User: The target is a colicin D immunity protein domain-containing protein from Amycolatopsis: MSGDFIVAPPGRVQPPQMLSWMPSRGLLLRVVEFIAGEVADDELSEELHQFTEGGYSYFSLSRYTSGQAEEIMAVVRESLLPAVAEWYPGDDETYDFVTELVDLVKQAQELELIK

The starting design is an 87-residue minibinder: NPDVPEAYFRNFDILRGLAAEFIEAERRYRELGSPEDEADYEMLRSFLLRHLQLIIASVENPPSLTEAQKAAAIAEAQRIYDEAMNN

Computed backbone of the complex, before any changes:
Amino acid sequence: MSGDFIVAPPGRVQPPQMLSWMPSRGLLLRVVEFIAGEVADDELSEELHQFTEGGYSYFSLSRYTSGQAEEIMAVVRESLLPAVAEWYPGDDETYDFVTELVDLVKQAQELELIK
Amino acid sequence: NPDVPEAYFRNFDILRGLAAEFIEAERRYRELGSPEDEADYEMLRSFLLRHLQLIIASVENPPSLTEAQKAAAIAEAQRIYDEAMNN
């Protein structure tokens, strides 16, 4: 089953596309569980654990405050790829695929789409 | 409808997927009524509404869409949401 990680709504750039990442549900949940363990905000961490315990396939940064979304994006930018390399040693395809999420988060930050 | 912008087709597909999950969660809650079924129903209802709101907000700020395209995108998203809520 597919999942969705919605990084940002469309901005004012052309074409007006939403930035989203379409992993398997299993990979989505593993990524969100990792983020839950990394964020310092305890209420955010608990909400992210509830997401993974519920087994949901739709994850959107738009459901969080700007500060919470930035904390999630910081974990994705800075901590996610080293963790993926540990989870799936030697799996370059998965690493490259998760790199797409990191790049979408960097793009959203550069375009200021999470405001 | 040729006015529906292709840039939003993926967003409509996401909304349709959420609608299908919501309909199933509502059926389970209606039939079984457990606290877990209620929590799933409420969570999926909130995902569906949030994604509708995200589509609507994103349509209002792109400078390239015509008024007909904006109306068509909003109408399509609203139609998917309303059908799910009236299942």

Where do they meet?

Reply: Binder helices 1 and 2 cover a site that includes the target's strand residue Tyr58, loop residues Met18 and Tyr56, and helical Arg63. All structures and mutation effects here come from computation, with none measured experimentally.

User: What does p.Arg10Met do in the first trial?

Reply: Arg10, in binder helix 1, hydrogen-bonds to target Ser20 and rests against Met22. The mutation is expected to reduce affinity sharply. No reliable pose emerges, perhaps because methionine cannot replace that hydrogen bond.

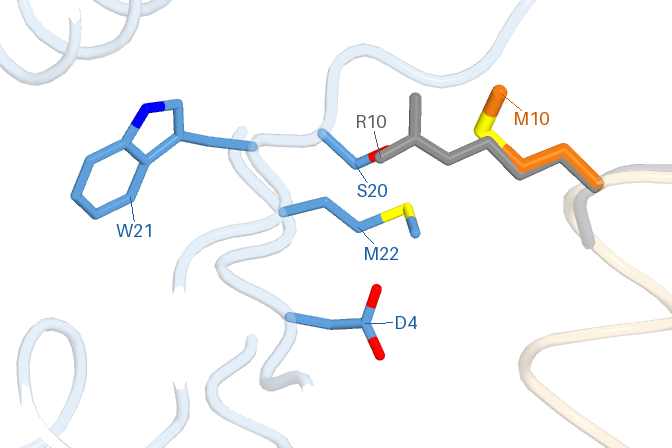
p.Arg10Met overlaid on the earlier pose, with the old side chain gray, the new one orange, and target Asp4, Ser20, Trp21 and Met22 blue. In every panel, a dashed line is a polar contact in that particular model; the discussion ignores those that don't recur across predictions.

User: And p.Pro62Asp?

Reply: Pro62 sits in a binder loop without steady target contact. A large reduction in affinity is expected, and the binder's placement becomes uncertain. Contacts do not explain this, though proline may stiffen the loop.

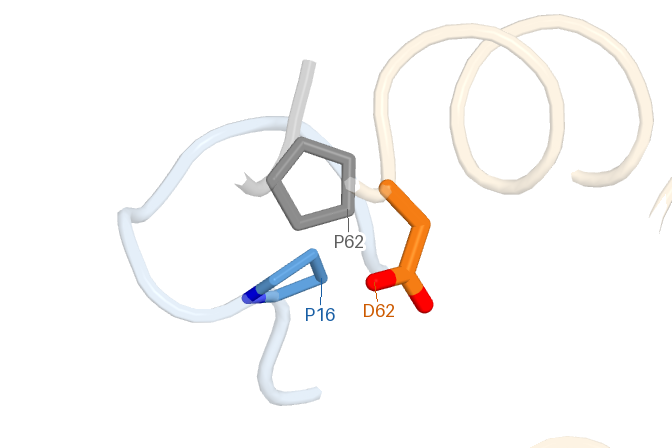
p.Pro62Asp with target Pro16.

User: What about p.Arg50Asp?

Reply: Arg50, in binder helix 2, lies against target Arg63. This mutation is expected to enhance affinity and enters the working design. Aspartate keeps the contact and adds a salt bridge, probably turning repulsion between positive charges into attraction.

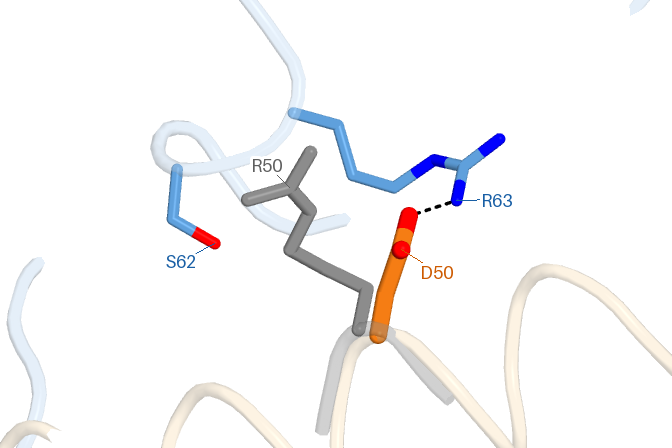
p.Arg50Asp with target Ser62 and Arg63.

User: How does p.Phe47Asp compare with that working design?

Reply: Phe47, in helix 2, nestles among target Phe51, Tyr56, Tyr58 and Arg63. Aspartate is expected to reduce affinity greatly. The complex cannot be modelled confidently, plausibly because a small charged group suits this largely aromatic patch poorly.

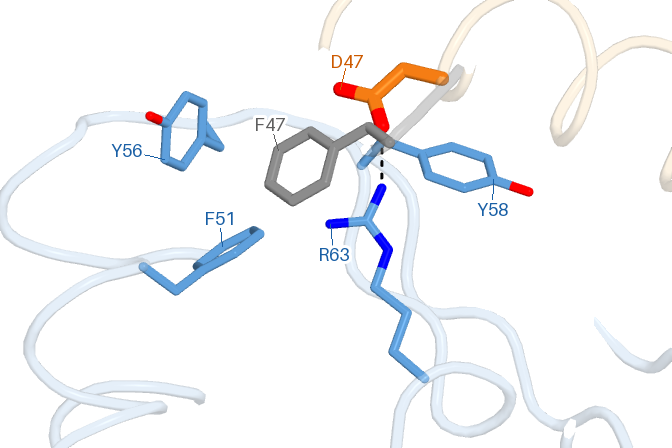
p.Phe47Asp with target Phe51, Tyr56, Tyr58 and Arg63.

User: What happens with p.Asp40Tyr?

Reply: Asp40, in helix 2, hydrogen-bonds to target Tyr56. Expected affinity is much reduced. The tyrosine contacts target Tyr56 and Tyr58 and hydrogen-bonds to the backbone of Ser57 and Tyr58, but in a different pose, suggesting that the original arrangement cannot accommodate its bulk.

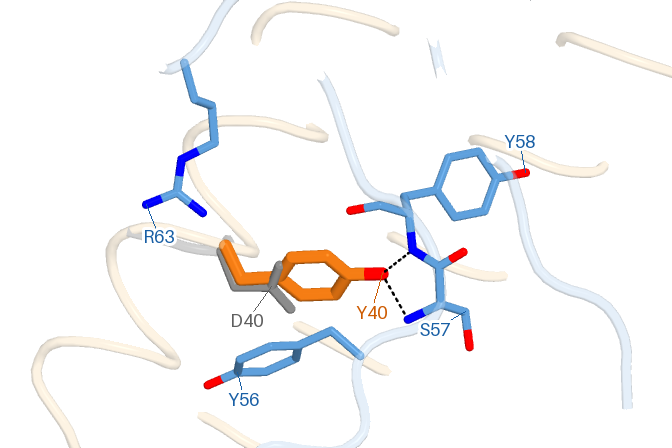
p.Asp40Tyr, with the old binder overlaid on the new pose, beside target Tyr56, Ser57, Tyr58 and Arg63.

User: And p.Leu18Pro?

Reply: Leu18, in helix 1, leans on target Tyr58. Proline is expected to reduce affinity severely. It still touches Tyr58, and binder Ile14 gains contact with target Ile6, but the pose shifts. Lacking a backbone amide hydrogen, proline probably distorts the helix here.

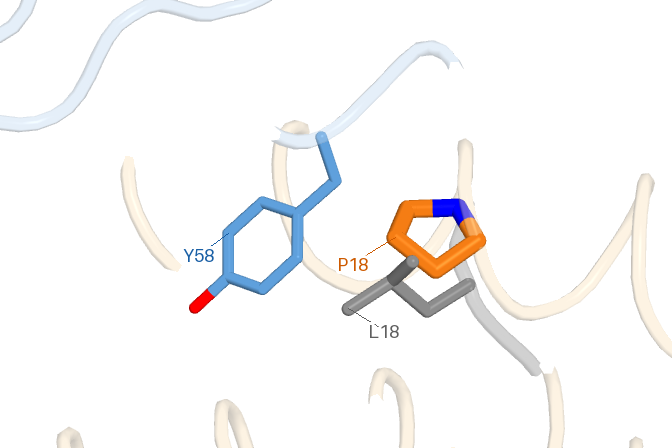
p.Leu18Pro with target Tyr58.

User: What does p.Asp50Leu do?

Reply: Binder Asp50 forms the salt bridge with target Arg63. A steep reduction in affinity is expected. No dependable pose remains, likely because leucine offers no charge to pair with the arginine.

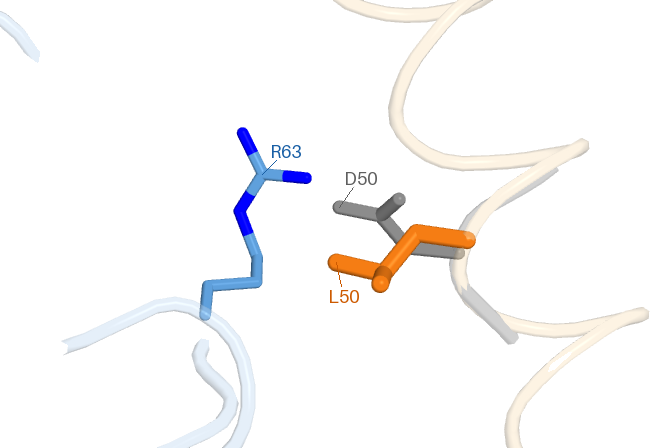
p.Asp50Leu overlaid on the earlier pose, with target Arg63.

User: How about p.Phe47Val?

Reply: Binder Phe47 contacts the target's aromatic patch and Arg63. Valine is expected to reduce affinity greatly, leaving the docking uncertain. Hydrophobicity alone seems insufficient, since valine lacks the ring's reach and is also less suited to helices.

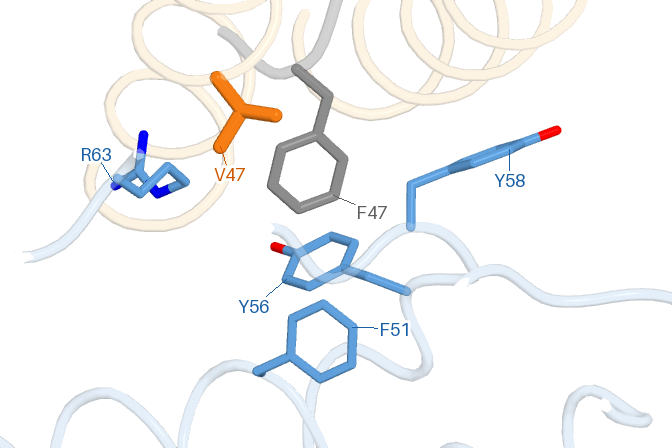
p.Phe47Val with target Phe51, Tyr56, Tyr58 and Arg63.

User: And p.Tyr8Asp?

Reply: Tyr8, in helix 1, has no consistent target contact in the working design. Affinity is expected to stay about the same, and tyrosine is retained. Aspartate makes no lasting contact either, which may explain the tolerance.

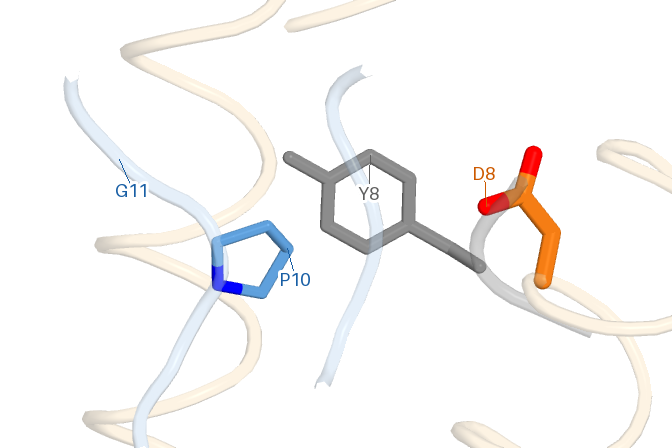
p.Tyr8Asp with target Pro10 and Gly11.

User: What follows from p.Phe47Glu?

Reply: The binder's ring lies against target Phe51, Tyr56, Tyr58 and Arg63. Replacing it is expected to reduce affinity drastically. No trustworthy pose appears, suggesting that a negative charge near Arg63 cannot make up for lost aromatic packing.

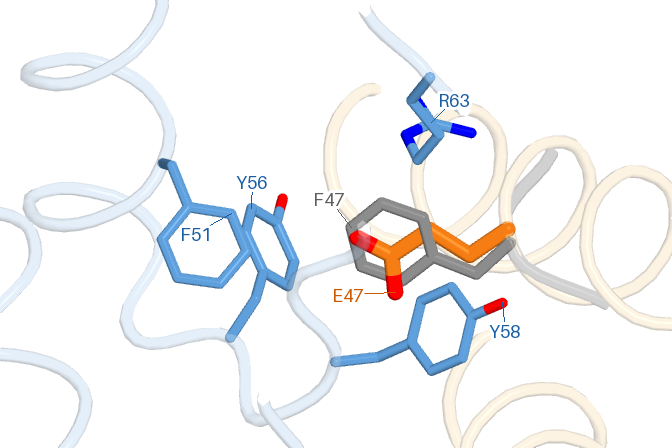
p.Phe47Glu overlaid on the earlier pose, with target Phe51, Tyr56, Tyr58 and Arg63.

User: What about p.Asp40Pro?

Reply: Binder Asp40 offers its hydrogen bond to target Tyr56. Expected affinity is essentially unchanged, so aspartate stays. Proline only grazes Tyr56, implying that the bond is dispensable. The contacts do not show why this helical position tolerates proline.

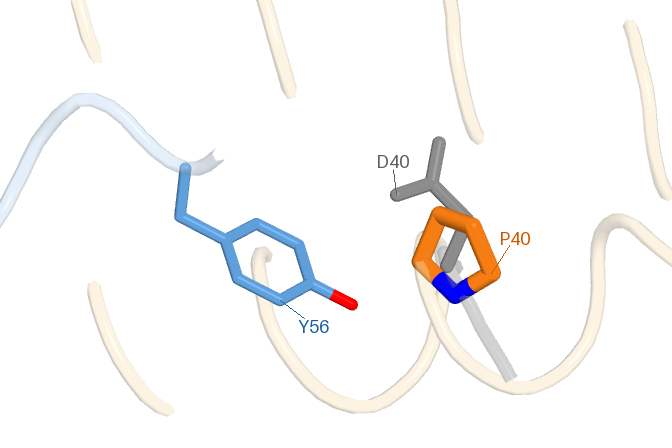
p.Asp40Pro with target Tyr56.

User: And p.His51Phe?

Reply: His51, in binder helix 2, touches and hydrogen-bonds to target Tyr58. Phenylalanine is expected to enhance affinity and joins the working design. It contacts target Ile6, Met18 and Tyr58, a hydrophobic group that probably suits a less polar ring. Binder Asn11 gains a hydrogen bond to the target's Pro16 backbone and binder Asp50 gains one to Tyr58, while binder Ile14 loses its Tyr58 contact.

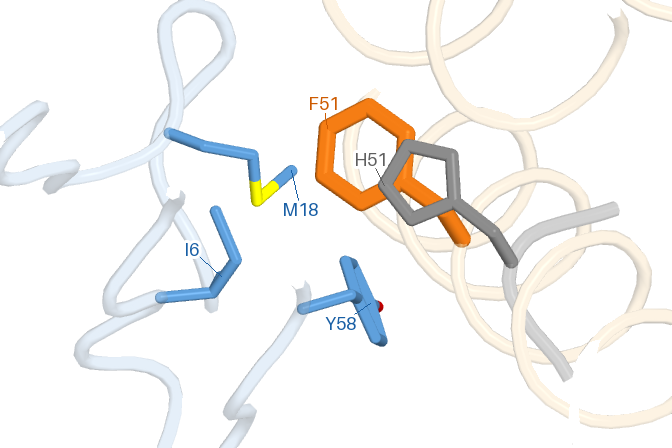
p.His51Phe with target Ile6, Met18 and Tyr58.

User: How does p.Asn11Leu fare?

Reply: Asn11, in helix 1, now hydrogen-bonds to the target backbone at Pro16 and Met18. The mutation is expected to reduce affinity sharply. The binder has no convincing placement, presumably because leucine's side chain can form neither bond.

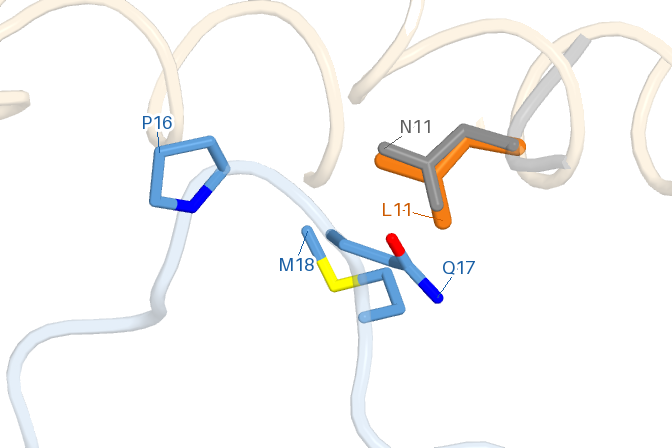
p.Asn11Leu overlaid on the earlier pose, with target Pro16, Gln17 and Met18.

User: What about p.Asp50Gln?

Reply: Binder Asp50 now hydrogen-bonds to target Tyr58 and Ser62 while touching Arg63. A large reduction in affinity is expected, with the pose left unresolved. Glutamine is polar but longer and neutral, so this position appears to favor a short, negative side chain.

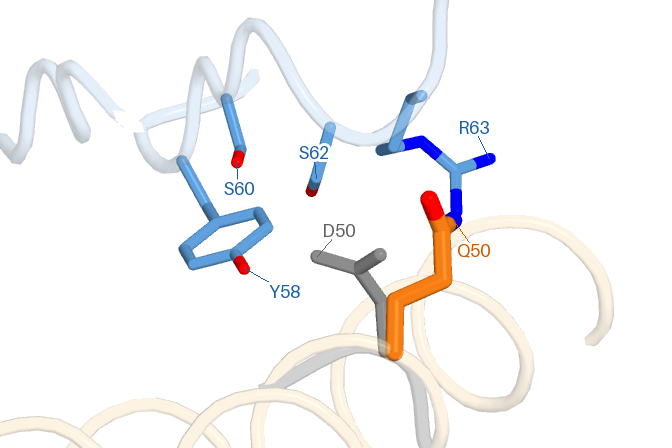
p.Asp50Gln overlaid on the earlier pose, with target Tyr58, Ser60, Ser62 and Arg63.

User: And p.Asn11Tyr?

Reply: Binder Asn11 holds the backbone of target Pro16 and Met18. Tyrosine is expected to reduce affinity. It keeps a bond to Pro16 and touches target Pro10 and Met18, but the Met18 backbone bond disappears, as does a contact that binder Tyr8 now makes with Pro16. These losses may outweigh the added packing.

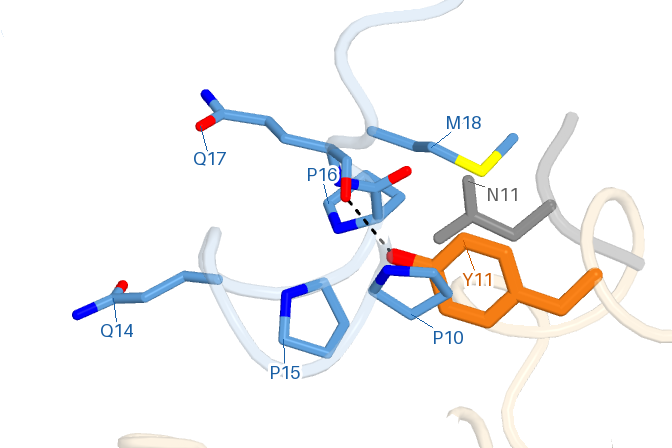
p.Asn11Tyr with target residues including Pro10, Pro16 and Met18.

User: What does p.Phe51Leu do?

Reply: The binder's Phe51 sits against target Ile6, Met18 and Tyr58. Reduced affinity is expected. Leucine maintains contact with Met18 and Tyr58 but misses Ile6, so it probably fills the space less completely.

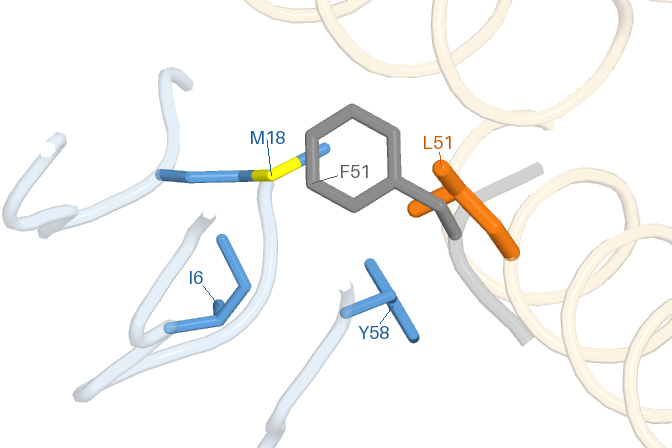
p.Phe51Leu with target Ile6, Met18 and Tyr58.

User: And p.Phe51Tyr?

Reply: Starting from the same contacts with target Ile6, Met18 and Tyr58, this mutation is expected to leave affinity about level, so phenylalanine stays. In a shifted pose, tyrosine touches target Asp4 and Tyr58 and hydrogen-bonds to Asp4. Binder Glu21 gains a salt bridge to target Arg25, binder Leu54 meets target Ile6, and binder Asp50 trades its Tyr58 hydrogen bond for packing. Binder Tyr8 loses its contact with target Pro16, and Asn11 its bond there. Gains and losses apparently balance.

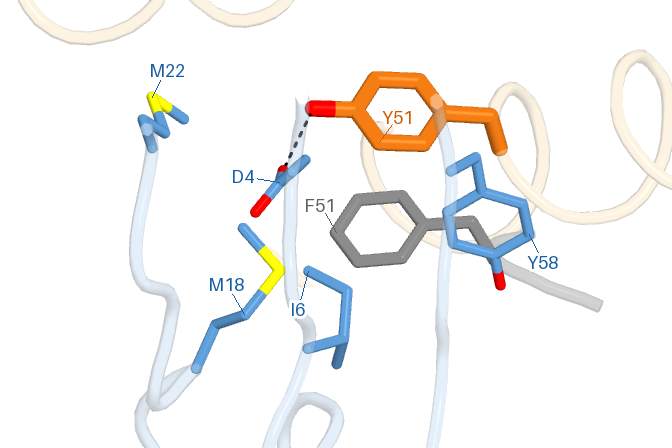
p.Phe51Tyr with target Asp4, Ile6, Met18, Met22 and Tyr58.

User: How about p.Asn11Gln?

Reply: The amide of binder Asn11 bonds to the target backbone at Pro16 and Met18. Lengthening the side chain is expected to reduce affinity. Like tyrosine, glutamine touches target Pro10 and Met18 but bonds only to Pro16, suggesting that asparagine's length matters for engaging both.

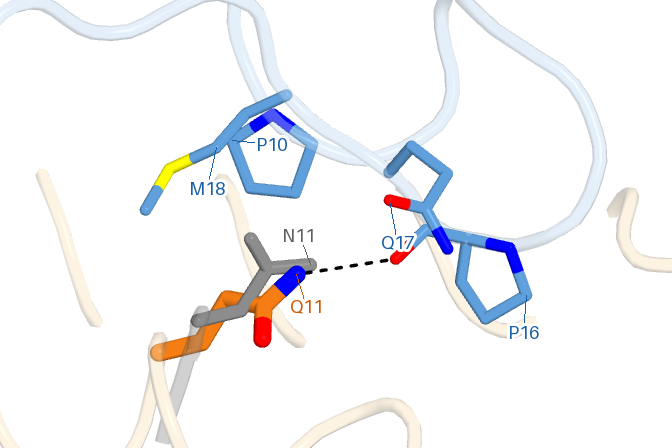
p.Asn11Gln with target Pro10, Pro16, Gln17 and Met18.

User: What does p.Asp40Tyr do in the current working design?

Reply: Binder Asp40 still hydrogen-bonds to target Tyr56. The mutation is expected to reduce affinity, though less severely than in its earlier trial. Tyrosine again contacts target Tyr56 and Tyr58 and bonds to the Ser57 and Tyr58 backbone in a different pose. Those local contacts probably come at the expense of the overall fit.

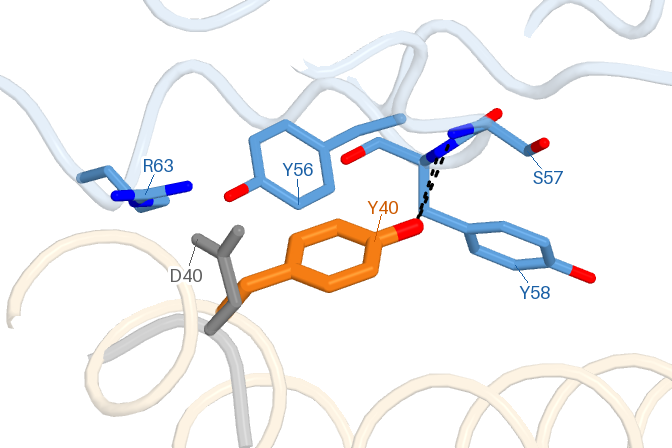
p.Asp40Tyr, with the old binder overlaid on the new pose, beside target Tyr56, Ser57, Tyr58 and Arg63.

User: Which design is best overall?

Reply: The p.Arg50Asp/p.His51Phe design has a confidently modelled interface, and the pair is expected to enhance affinity greatly over the start: NPDVPEAYFRNFDILRGLAAEFIEAERRYRELGSPEDEADYEMLRSFLLDFLQLIIASVENPPSLTEAQKAAAIAEAQRIYDEAMNN

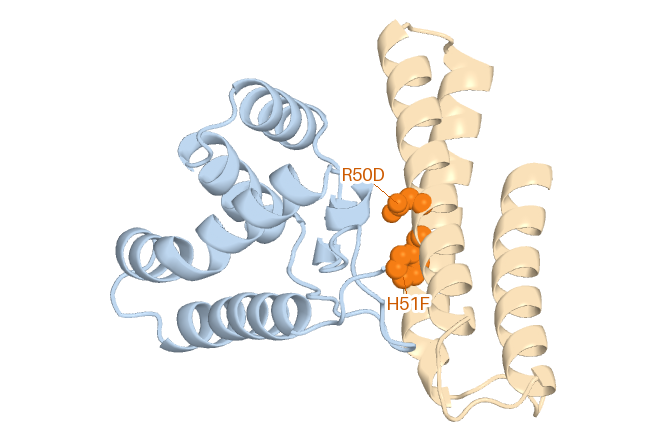
The final complex, with the target pale blue, the binder pale orange, and the side chains changed by p.Arg50Asp/p.His51Phe as orange spheres.

User: What does this target want from a binder?

Reply: The predictions favor two aromatic residues on helix 2: phenylalanine at 47 against target Tyr56, Tyr58 and Arg63, and phenylalanine at 51 against Ile6, Met18 and Tyr58, with tyrosine a comparable alternative at 51. They also favor short polar side chains nearby: aspartate at 50 beside target Tyr58, Ser62 and Arg63, and asparagine at 11 for the Pro16 and Met18 backbone.

Binder Arg10, Leu18 and Pro62 appear worth keeping, although each is compared with only one substitute and only Leu18 is a steady contact in the final model. Position 8 tolerates aspartate and position 40 proline, at least before p.His51Phe.

The predictions disfavor small or acidic residues at 47, leucine at 51, positive or neutral residues at 50, longer or nonpolar ones at 11, proline at 18 and tyrosine at 40.